Engineer: What is the target?

Analyst: It is a glycosyltransferase from the TACK group of archaea, possibly just one domain of the protein.

Engineer: We have a 94-residue minibinder to set against it.

Target sequence: MIVKVSFITFTKNSAGRISSLLDHIKDVVDEIIVVDGFSTDGTVEIAKRYGAKVYQRRPWGYVEPDRMFALKMCSHQWVLYLDDDERLCKKLKDEMKLFLRL

Starting design: QAIRVQGGADPKNKNMELAIKYMLLTVALKVARKYGFKKLIKKFRKVKKKLKKAIKKGVDSKSKEGKKVIKEARKLLKEFEKEVKKEKKKEKKQ

The two are predicted to dock like this:
């Protein structure tokens, strides 16, 4: 592949949303990084089933420490970040599927 | 070089589509060089520079300026797709 994409999301008790998010993104990324705030509802187990690299950290009151940590864990130059309630629109995802896999 | 494509409600995520188009044109440019699509290579470099500049300025993808550059990028990606399809047809049929 010409370019590879690392995906980041932050989770805390996200079991109701994480499967949908990861199903949505798995076809357009090459690595999944989940930074989890010590979920207790099965979030981590679900993420691991998708092959995600899961790192658990306490939520911070300070700006950016978890984002800086997540970036350090990424293996690839291109980084995509989504909140667990965000999705790429269909046109944009279809373009990514087409052109990232040339 | 680390290029961040970000989503979310955060104001800094306003340029997400610009950043994704920049990534896609980077891929397409590498493929265009492999196929020798000289006209497209020149067009891709030009639009990539516009995208990079817009991203650095913090242009909102949904603004008039952002939509204009995104439209230019989308048009080039469609032209590129047509050229790749032509080359693949030639390889398969003859």
């Amino acid at each position: 592949m010409i370019v590879k994409v690392s995906f980041i999301t932050f989770t805390k008790n996200s079991a109701g949303r994480i499967s949908s998010l990861l199903d949505h993104i798995k076809d357009v990324v090459d690595e999944i990084i989940v930074v989890d705030g010590f979920s207790t509802d099965g979030t981590v187990e679900i993420a691991k089933r998708y092959g995600a690299k899961v790192y658990q950290r306490r939520p911070w009151g300070y700006v950016e420490p978890d984002r800086m940590f997540a970036l350090k864990m990424c293996s690839h130059q291109w980084v995509l970040y989504l909140d667990d309630d965000e999705r790429l629109c269909k046109k944009l995802k279809d373009e990514m599927k087409l052109f990232l896999r040339l | 070089q680390a290029i961040r494509v970000q989503g979310g409600a955060d104001p800094k995520n306003k340029n997400m589509e610009l950043a994704i188009k920049y990534m896609l044109l980077t891929v397409a440019l590498k493929v265009a060089r492999k196929y020798g699509f000289k006209k497209l290579i020149k067009k891709f470099r030009k639009v990539k520079k516009k995208l990079k500049k817009a991203i650095k300025k913090g242009v909102d993808s949904k603004s008039k300026e952002g939509k204009k550059v995104i439209k230019e990028a989308r048009k080039l990606l469609k032209e590129f797709e047509k050229e790749v399809k032509k080359e693949k047809k030639k390889e398969k049929k003859q």

Where is the site?

Analyst: It combines an exposed strand edge, running from W78 to Y81 of the target, with a largely hydrophobic surface that includes target L92, M96, F99 and the nearby V3. The binder lays its first strand along that edge and covers the surface with its first and third helices. All structures and outcomes here come from a structure prediction model, and none has been tested experimentally.

Engineer: The first candidate is L24M, in the binder's first helix. How does it compare with the starting design?

Analyst: It is expected to be a weaker binder. Binder L24 sits against target E95, M96, F99 and L100. Methionine keeps the others but loses L100, and a new salt bridge from binder R74 to target E95 does not make up the difference. Branched leucine probably fills this space better than a slender, flexible chain. The starting design remains the parent sequence, the one we edit and compare against.

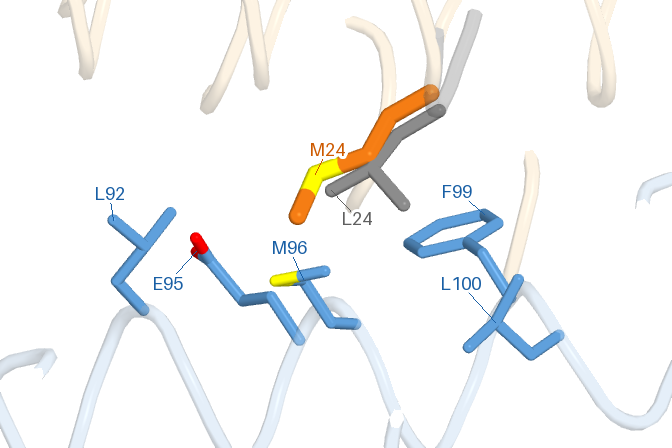
L24M is shown with target L92, E95, M96, F99 and L100, with the old side chain in gray, the new one in orange and target residues in blue. Dashes in these pictures mark polar contacts in a single prediction; the text follows the consensus of the predictions, so the two can differ.

Engineer: What about V27Y, a turn further along that helix?

Analyst: The prediction is again a weaker binder. Valine touches only target V3, whereas tyrosine also reaches I2, F99 and L102 and hydrogen bonds to the L102 backbone. The added contacts do not explain the decline, though the ring may be too bulky to sit comfortably. Valine stays.

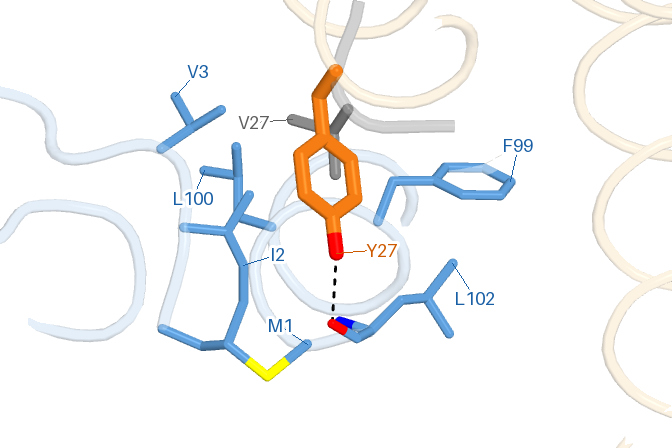
V27Y is shown with target M1, I2, V3, F99, L100 and L102.

Engineer: How does A2L+A9M+M16A fare?

Analyst: This candidate is expected to bind more weakly, so it is set aside. In the binder's opening loop, leucine 2 rests against target Q77, which alanine only grazed. Methionine 9, in the loop after the strand, finds no steady partner. In the first helix, M16A gives up packing against target L82 and L88, and binder V31 also loses target L102. The loss of hydrophobic cover at 16 is a plausible cause, but the edits are not separated.

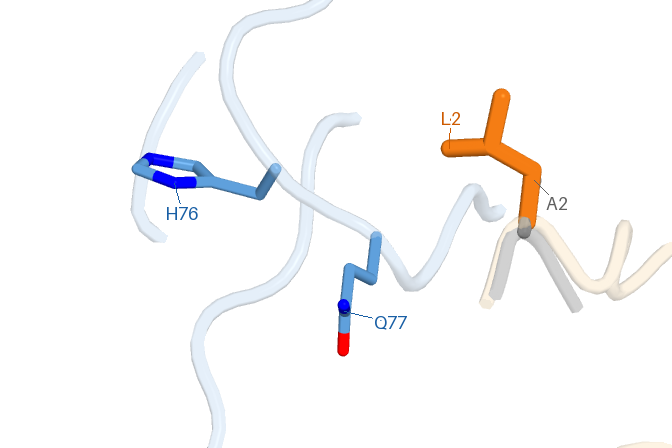
A2L is shown with target H76 and Q77.

Engineer: And F80V, in the binder's third helix?

Analyst: Predicted binding is about the same. Phenylalanine lies against target F99 and L102, while the smaller valine reaches only F99. Backbone hydrogen bonds from binder V5 to target V79 and from binder G7 to target Y81 also drop out, with no evident cost. The large ring seems dispensable, but with no gain the parent sequence keeps it.

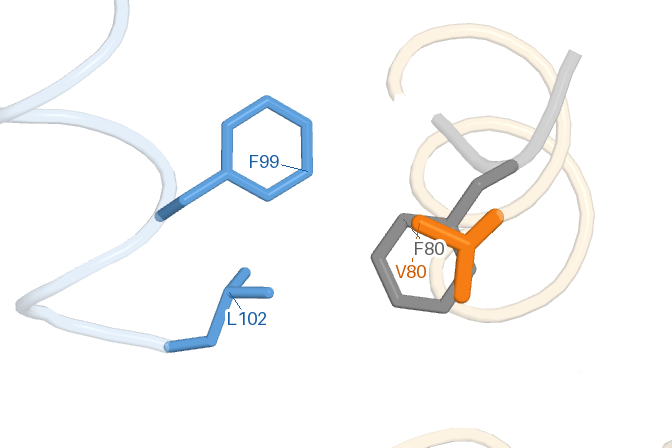
F80V is shown with target F99 and L102.

Engineer: What happens with V27N?

Analyst: That is expected to be a stronger binder. Asparagine still packs against target V3, as valine did, and adds hydrogen bonds to the backbone of target V3 and F99. A surface lined with hydrophobic side chains can still expose polar backbone groups, and a compact amide appears well suited to reaching these. Although binder R4 loses touch with target L71, V27N joins the parent sequence.

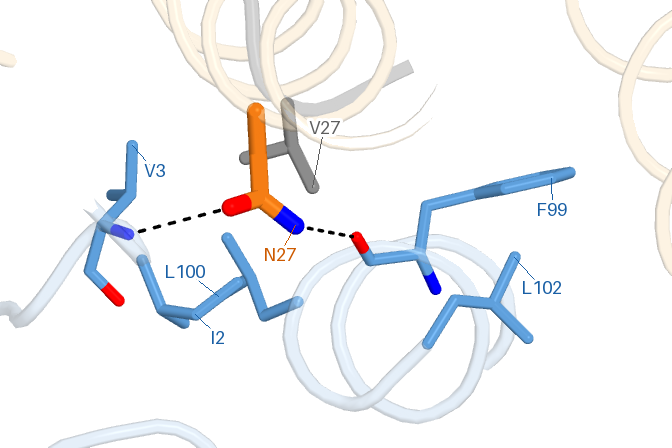
V27N is shown with target I2, V3, F99, L100 and L102.

Engineer: What does I20S do, earlier in the same helix?

Analyst: A much weaker binder is predicted. Isoleucine covers target L92 and M96, and serine retains only L92. Binder M23 picks up target M96, while binder R4 comes close to the like charge of target R67. The likely problem is that a small polar group leaves a hydrophobic patch poorly covered. I20 is retained.

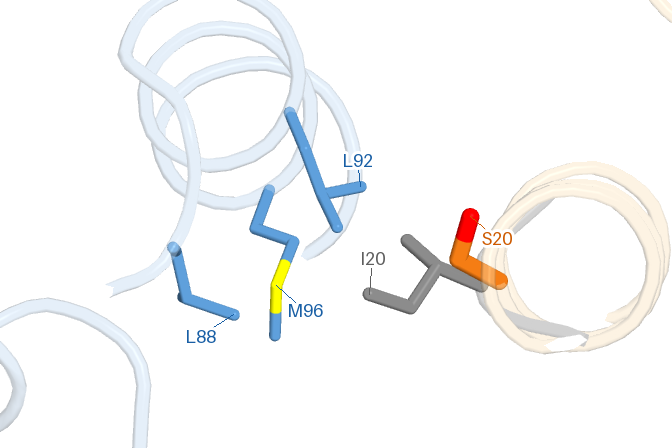
I20S is shown with target L88, L92 and M96.

Engineer: Take T26V+V31G+L77S, spread over the first and third helices.

Analyst: Together they are expected to give a much weaker binder, and none is kept. Valine 26 packs against target W78 just as threonine did. Glycine 31 loses a faint contact with target L102. Serine 77 still touches target F99, but binder F80 and E81 both lose that ring. Glycine may loosen the first helix, and serine offers F99 less hydrophobic surface than leucine, though neither edit can be blamed individually.

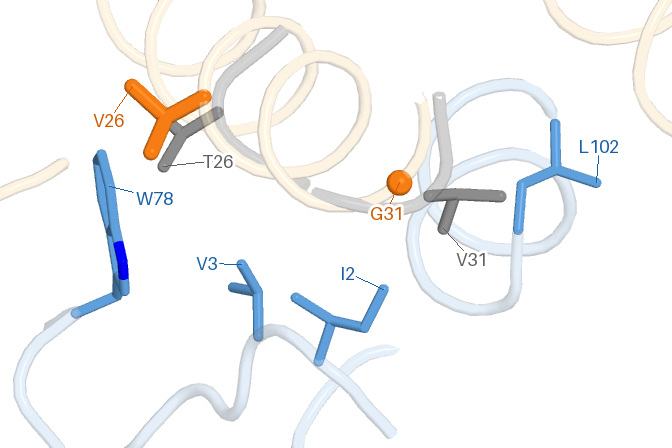
T26V and V31G are shown with target I2, V3, W78 and L102.

Engineer: How about I3V+V5F+V84A, two edits in the binder's strand and one in its third helix?

Analyst: The model expects weaker binding. In the current parent sequence, I3 only brushes target Q77, and V5 lies against target W78. Valine 3 now meets W78, while phenylalanine 5 packs against target W78, V79 and L80 and forms a backbone hydrogen bond with V79. Alanine 84 loses a marginal contact with target L102. These mostly look like gains, so the contacts leave the result unexplained. The candidate is dropped.

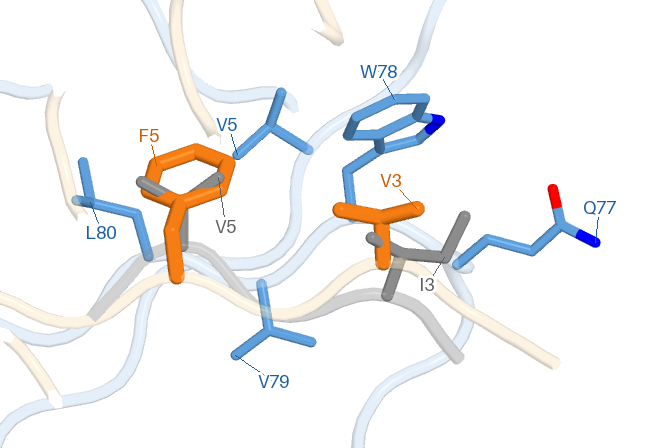
V5F and I3V are shown with target V5, Q77, W78, V79 and L80.

Engineer: And V5I on its own?

Analyst: This one is expected to be a stronger binder. Where valine touched target W78, isoleucine packs against L80 and makes backbone hydrogen bonds with V79 and Y81, restoring the pairing seen in the starting design. Binder R4 also regains target L71. Isoleucine shares valine's strand-friendly branching, and its extra carbon may seat the strand more securely. V5I is carried forward alongside V27N.

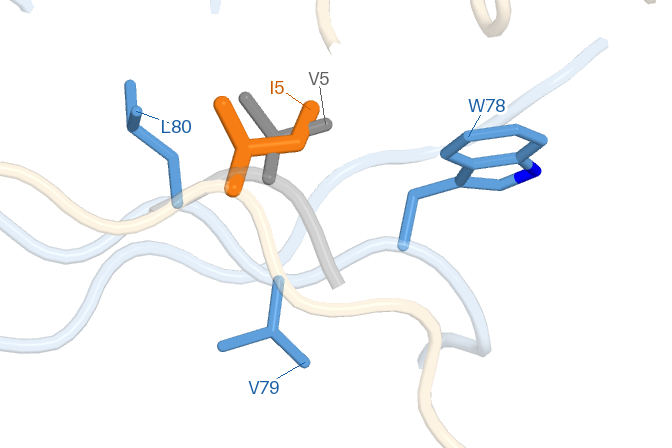
V5I is shown with target W78, V79 and L80.

Engineer: What comes of D10E, in the loop after the strand?

Analyst: Expected binding is essentially unchanged. Aspartate has no consistent partner in this parent sequence, and the longer glutamate forms a salt bridge with target R67. An exposed charge pair often adds little because water already satisfies both partners, which may be the case here. D10 stays.

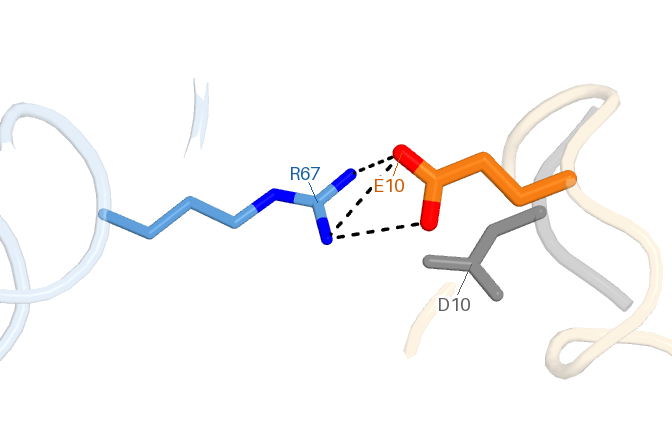
D10E is shown with target R67.

Engineer: Next is A2K+I3M+K30N, covering the opening loop, the strand and the first helix.

Analyst: A stronger binder is predicted, and all three edits enter the parent sequence. Alanine 2 made only glancing contacts with target L71, Q77 and V79. Lysine packs against target C74 and V79 and hydrogen bonds to the C74 backbone. Methionine 3 preserves the backbone pairing with target Q77 and V79 and the contact with W78, and adds packing against Q77. Asparagine 30 bonds to the backbone of target M1, as lysine did. The new anchor at position 2 is an appealing explanation, but this candidate does not isolate it.

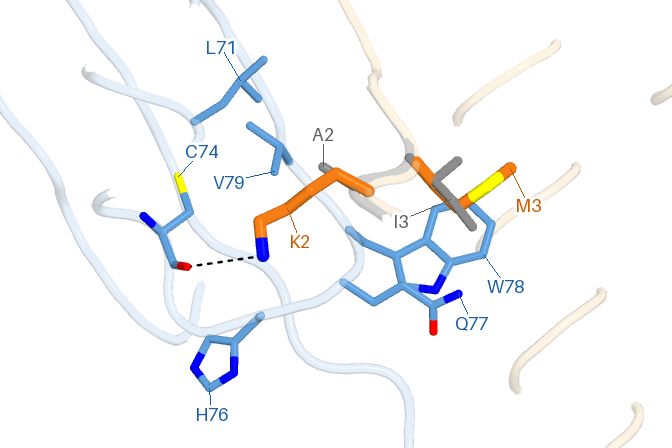
I3M and A2K are shown with target L71, C74, H76, Q77, W78 and V79.

Engineer: What is the outlook for G7K+M16Y+M23D, in the binder's loop and first helix?

Analyst: It is expected to be a much weaker binder, and the model cannot place it on the target with confidence. We can therefore describe only the old contacts. Binder G7 pairs with the backbone of target Y81, binder M16 rests on target L88, and binder M23 nestles among target V3, V5, W78 and L100. Burying aspartate in that hydrophobic cluster would probably be costly, although the other edits could also disrupt the fit. All three are discarded.

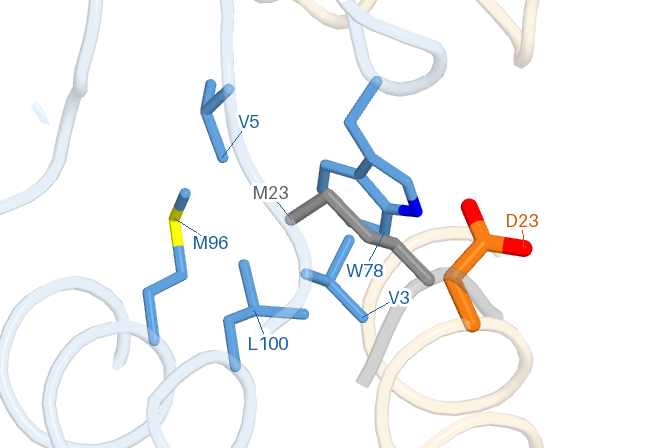
M23D is shown with target V3, V5, W78, M96 and L100.

Engineer: Suppose we return to valine with I5V?

Analyst: The expectation is a weaker binder. Both residues pair with the backbone of target V79 and Y81 and pack against L80. The visible losses lie elsewhere, as binder M3 stops packing against target Q77 and binder R74 against target K91. Isoleucine is favored in both directions, perhaps through a snugger fit, since the hydrogen bonds alone cannot account for it. I5 remains.

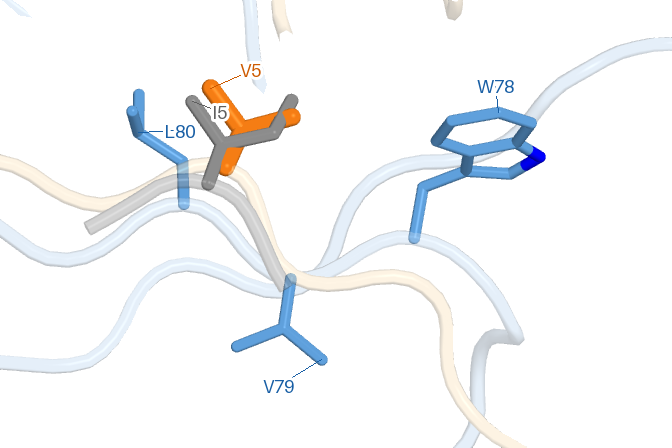
I5V is shown with target W78, V79 and L80.

Engineer: And the reversal M3I?

Analyst: Predicted binding is comparable. Isoleucine makes the same backbone bonds to target Q77 and V79 and the same packing against Q77 and W78. This suggests that the earlier combined gain owes more to A2K, K30N or both than to methionine. The parent sequence keeps M3.

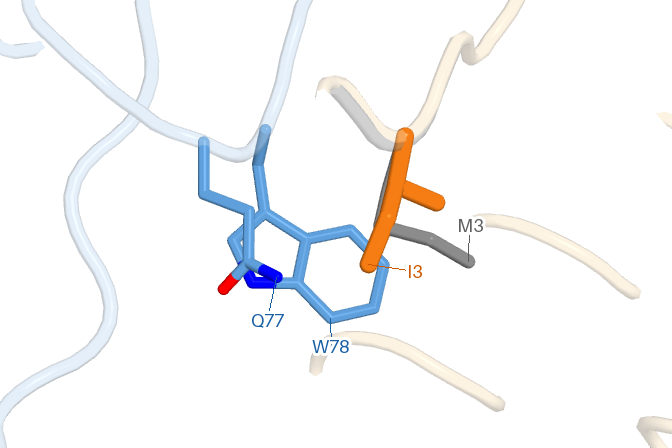
M3I is shown with target Q77 and W78.

Engineer: Back in the first helix, what does N27F give?

Analyst: It gives what is expected to be a much weaker binder. Phenylalanine packs against target V3, F99 and L102, but cannot make asparagine's hydrogen bonds to the target backbone. Binder I5 gains target W78, while binder R74 loses its salt bridge with target E95. Tyrosine also fared poorly despite making a hydrogen bond, so this position seems to need compactness as well as polarity. N27 stays.

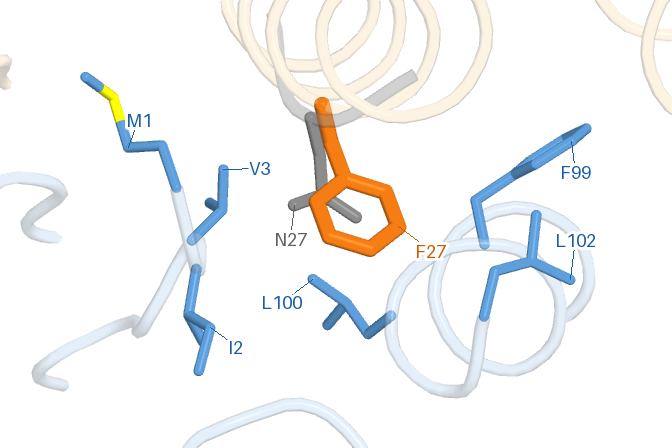
N27F is shown with target M1, I2, V3, F99, L100 and L102.

Engineer: How does K78W, in the third helix, turn out?

Analyst: No clear change in binding is predicted. Lysine hardly reaches target F99, whereas tryptophan lies against L98 and F99, and binder E81 gains target L102. Extra packing at this apparent rim of the interface seems to bring little, and the edit is not adopted.

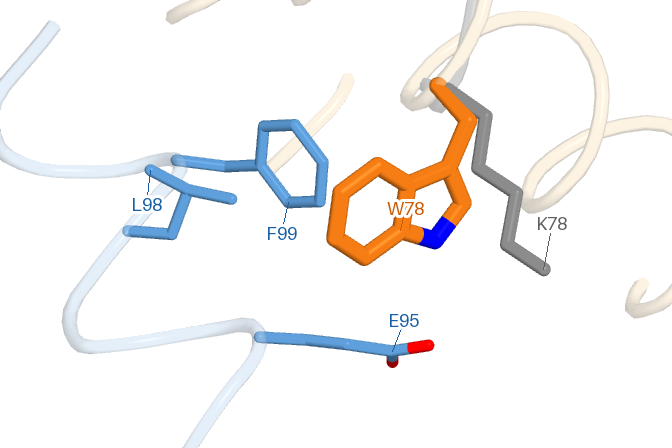
K78W is shown with target E95, L98 and F99.

Engineer: And F80H, in that same helix?

Analyst: It is expected to bind about as well as the parent sequence. The more polar histidine gives up phenylalanine's packing against target F99 and only skims L102. As with valine, reduced contact here appears tolerable. F80 is left in place.

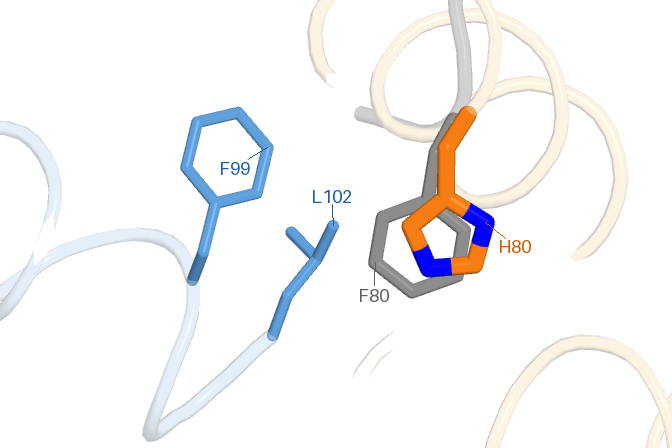
F80H is shown with target F99 and L102.

Engineer: Which design is best overall?

Analyst: The one carrying A2K+I3M+V5I+V27N+K30N. It is expected to be a much stronger binder than the starting design, and its interface is predicted with confidence.

Final design: QKMRIQGGADPKNKNMELAIKYMLLTNALNVARKYGFKKLIKKFRKVKKKLKKAIKKGVDSKSKEGKKVIKEARKLLKEFEKEVKKEKKKEKKQ

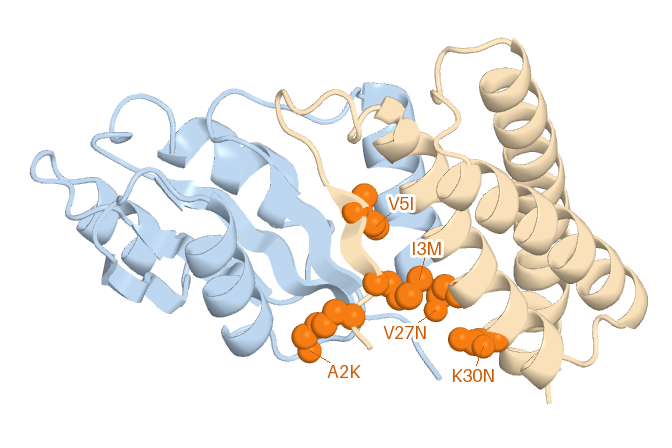
The whole final complex is shown with the target in pale blue, the binder in pale orange and side chains that differ from the start as orange spheres.

Engineer: So what does this target want from a binder?

Analyst: The predictions favor a strand paired with the backbone of target Q77, V79 and Y81, with isoleucine at binder position 5 against target L80. Position 3 accepts methionine or isoleucine. Lysine 2 and asparagine 30 reach the target backbone, though their individual value is unresolved.

In the binder's first helix, they favor hydrophobic cover from I20 over target L92 and M96, and from L24 over target M96, F99 and L100. Binder M16, M23 and L77 look worth preserving, on evidence from combined edits only. Position 27 does best with asparagine, a compact polar side chain that bonds to the backbone of target V3 and F99.

They argue against aromatic rings at binder position 27, serine at 20, methionine at 24 and probably a buried charge at 23. Position 80 is tolerant, and neither an added salt bridge at 10 nor extra bulk at 78 brings a predicted gain.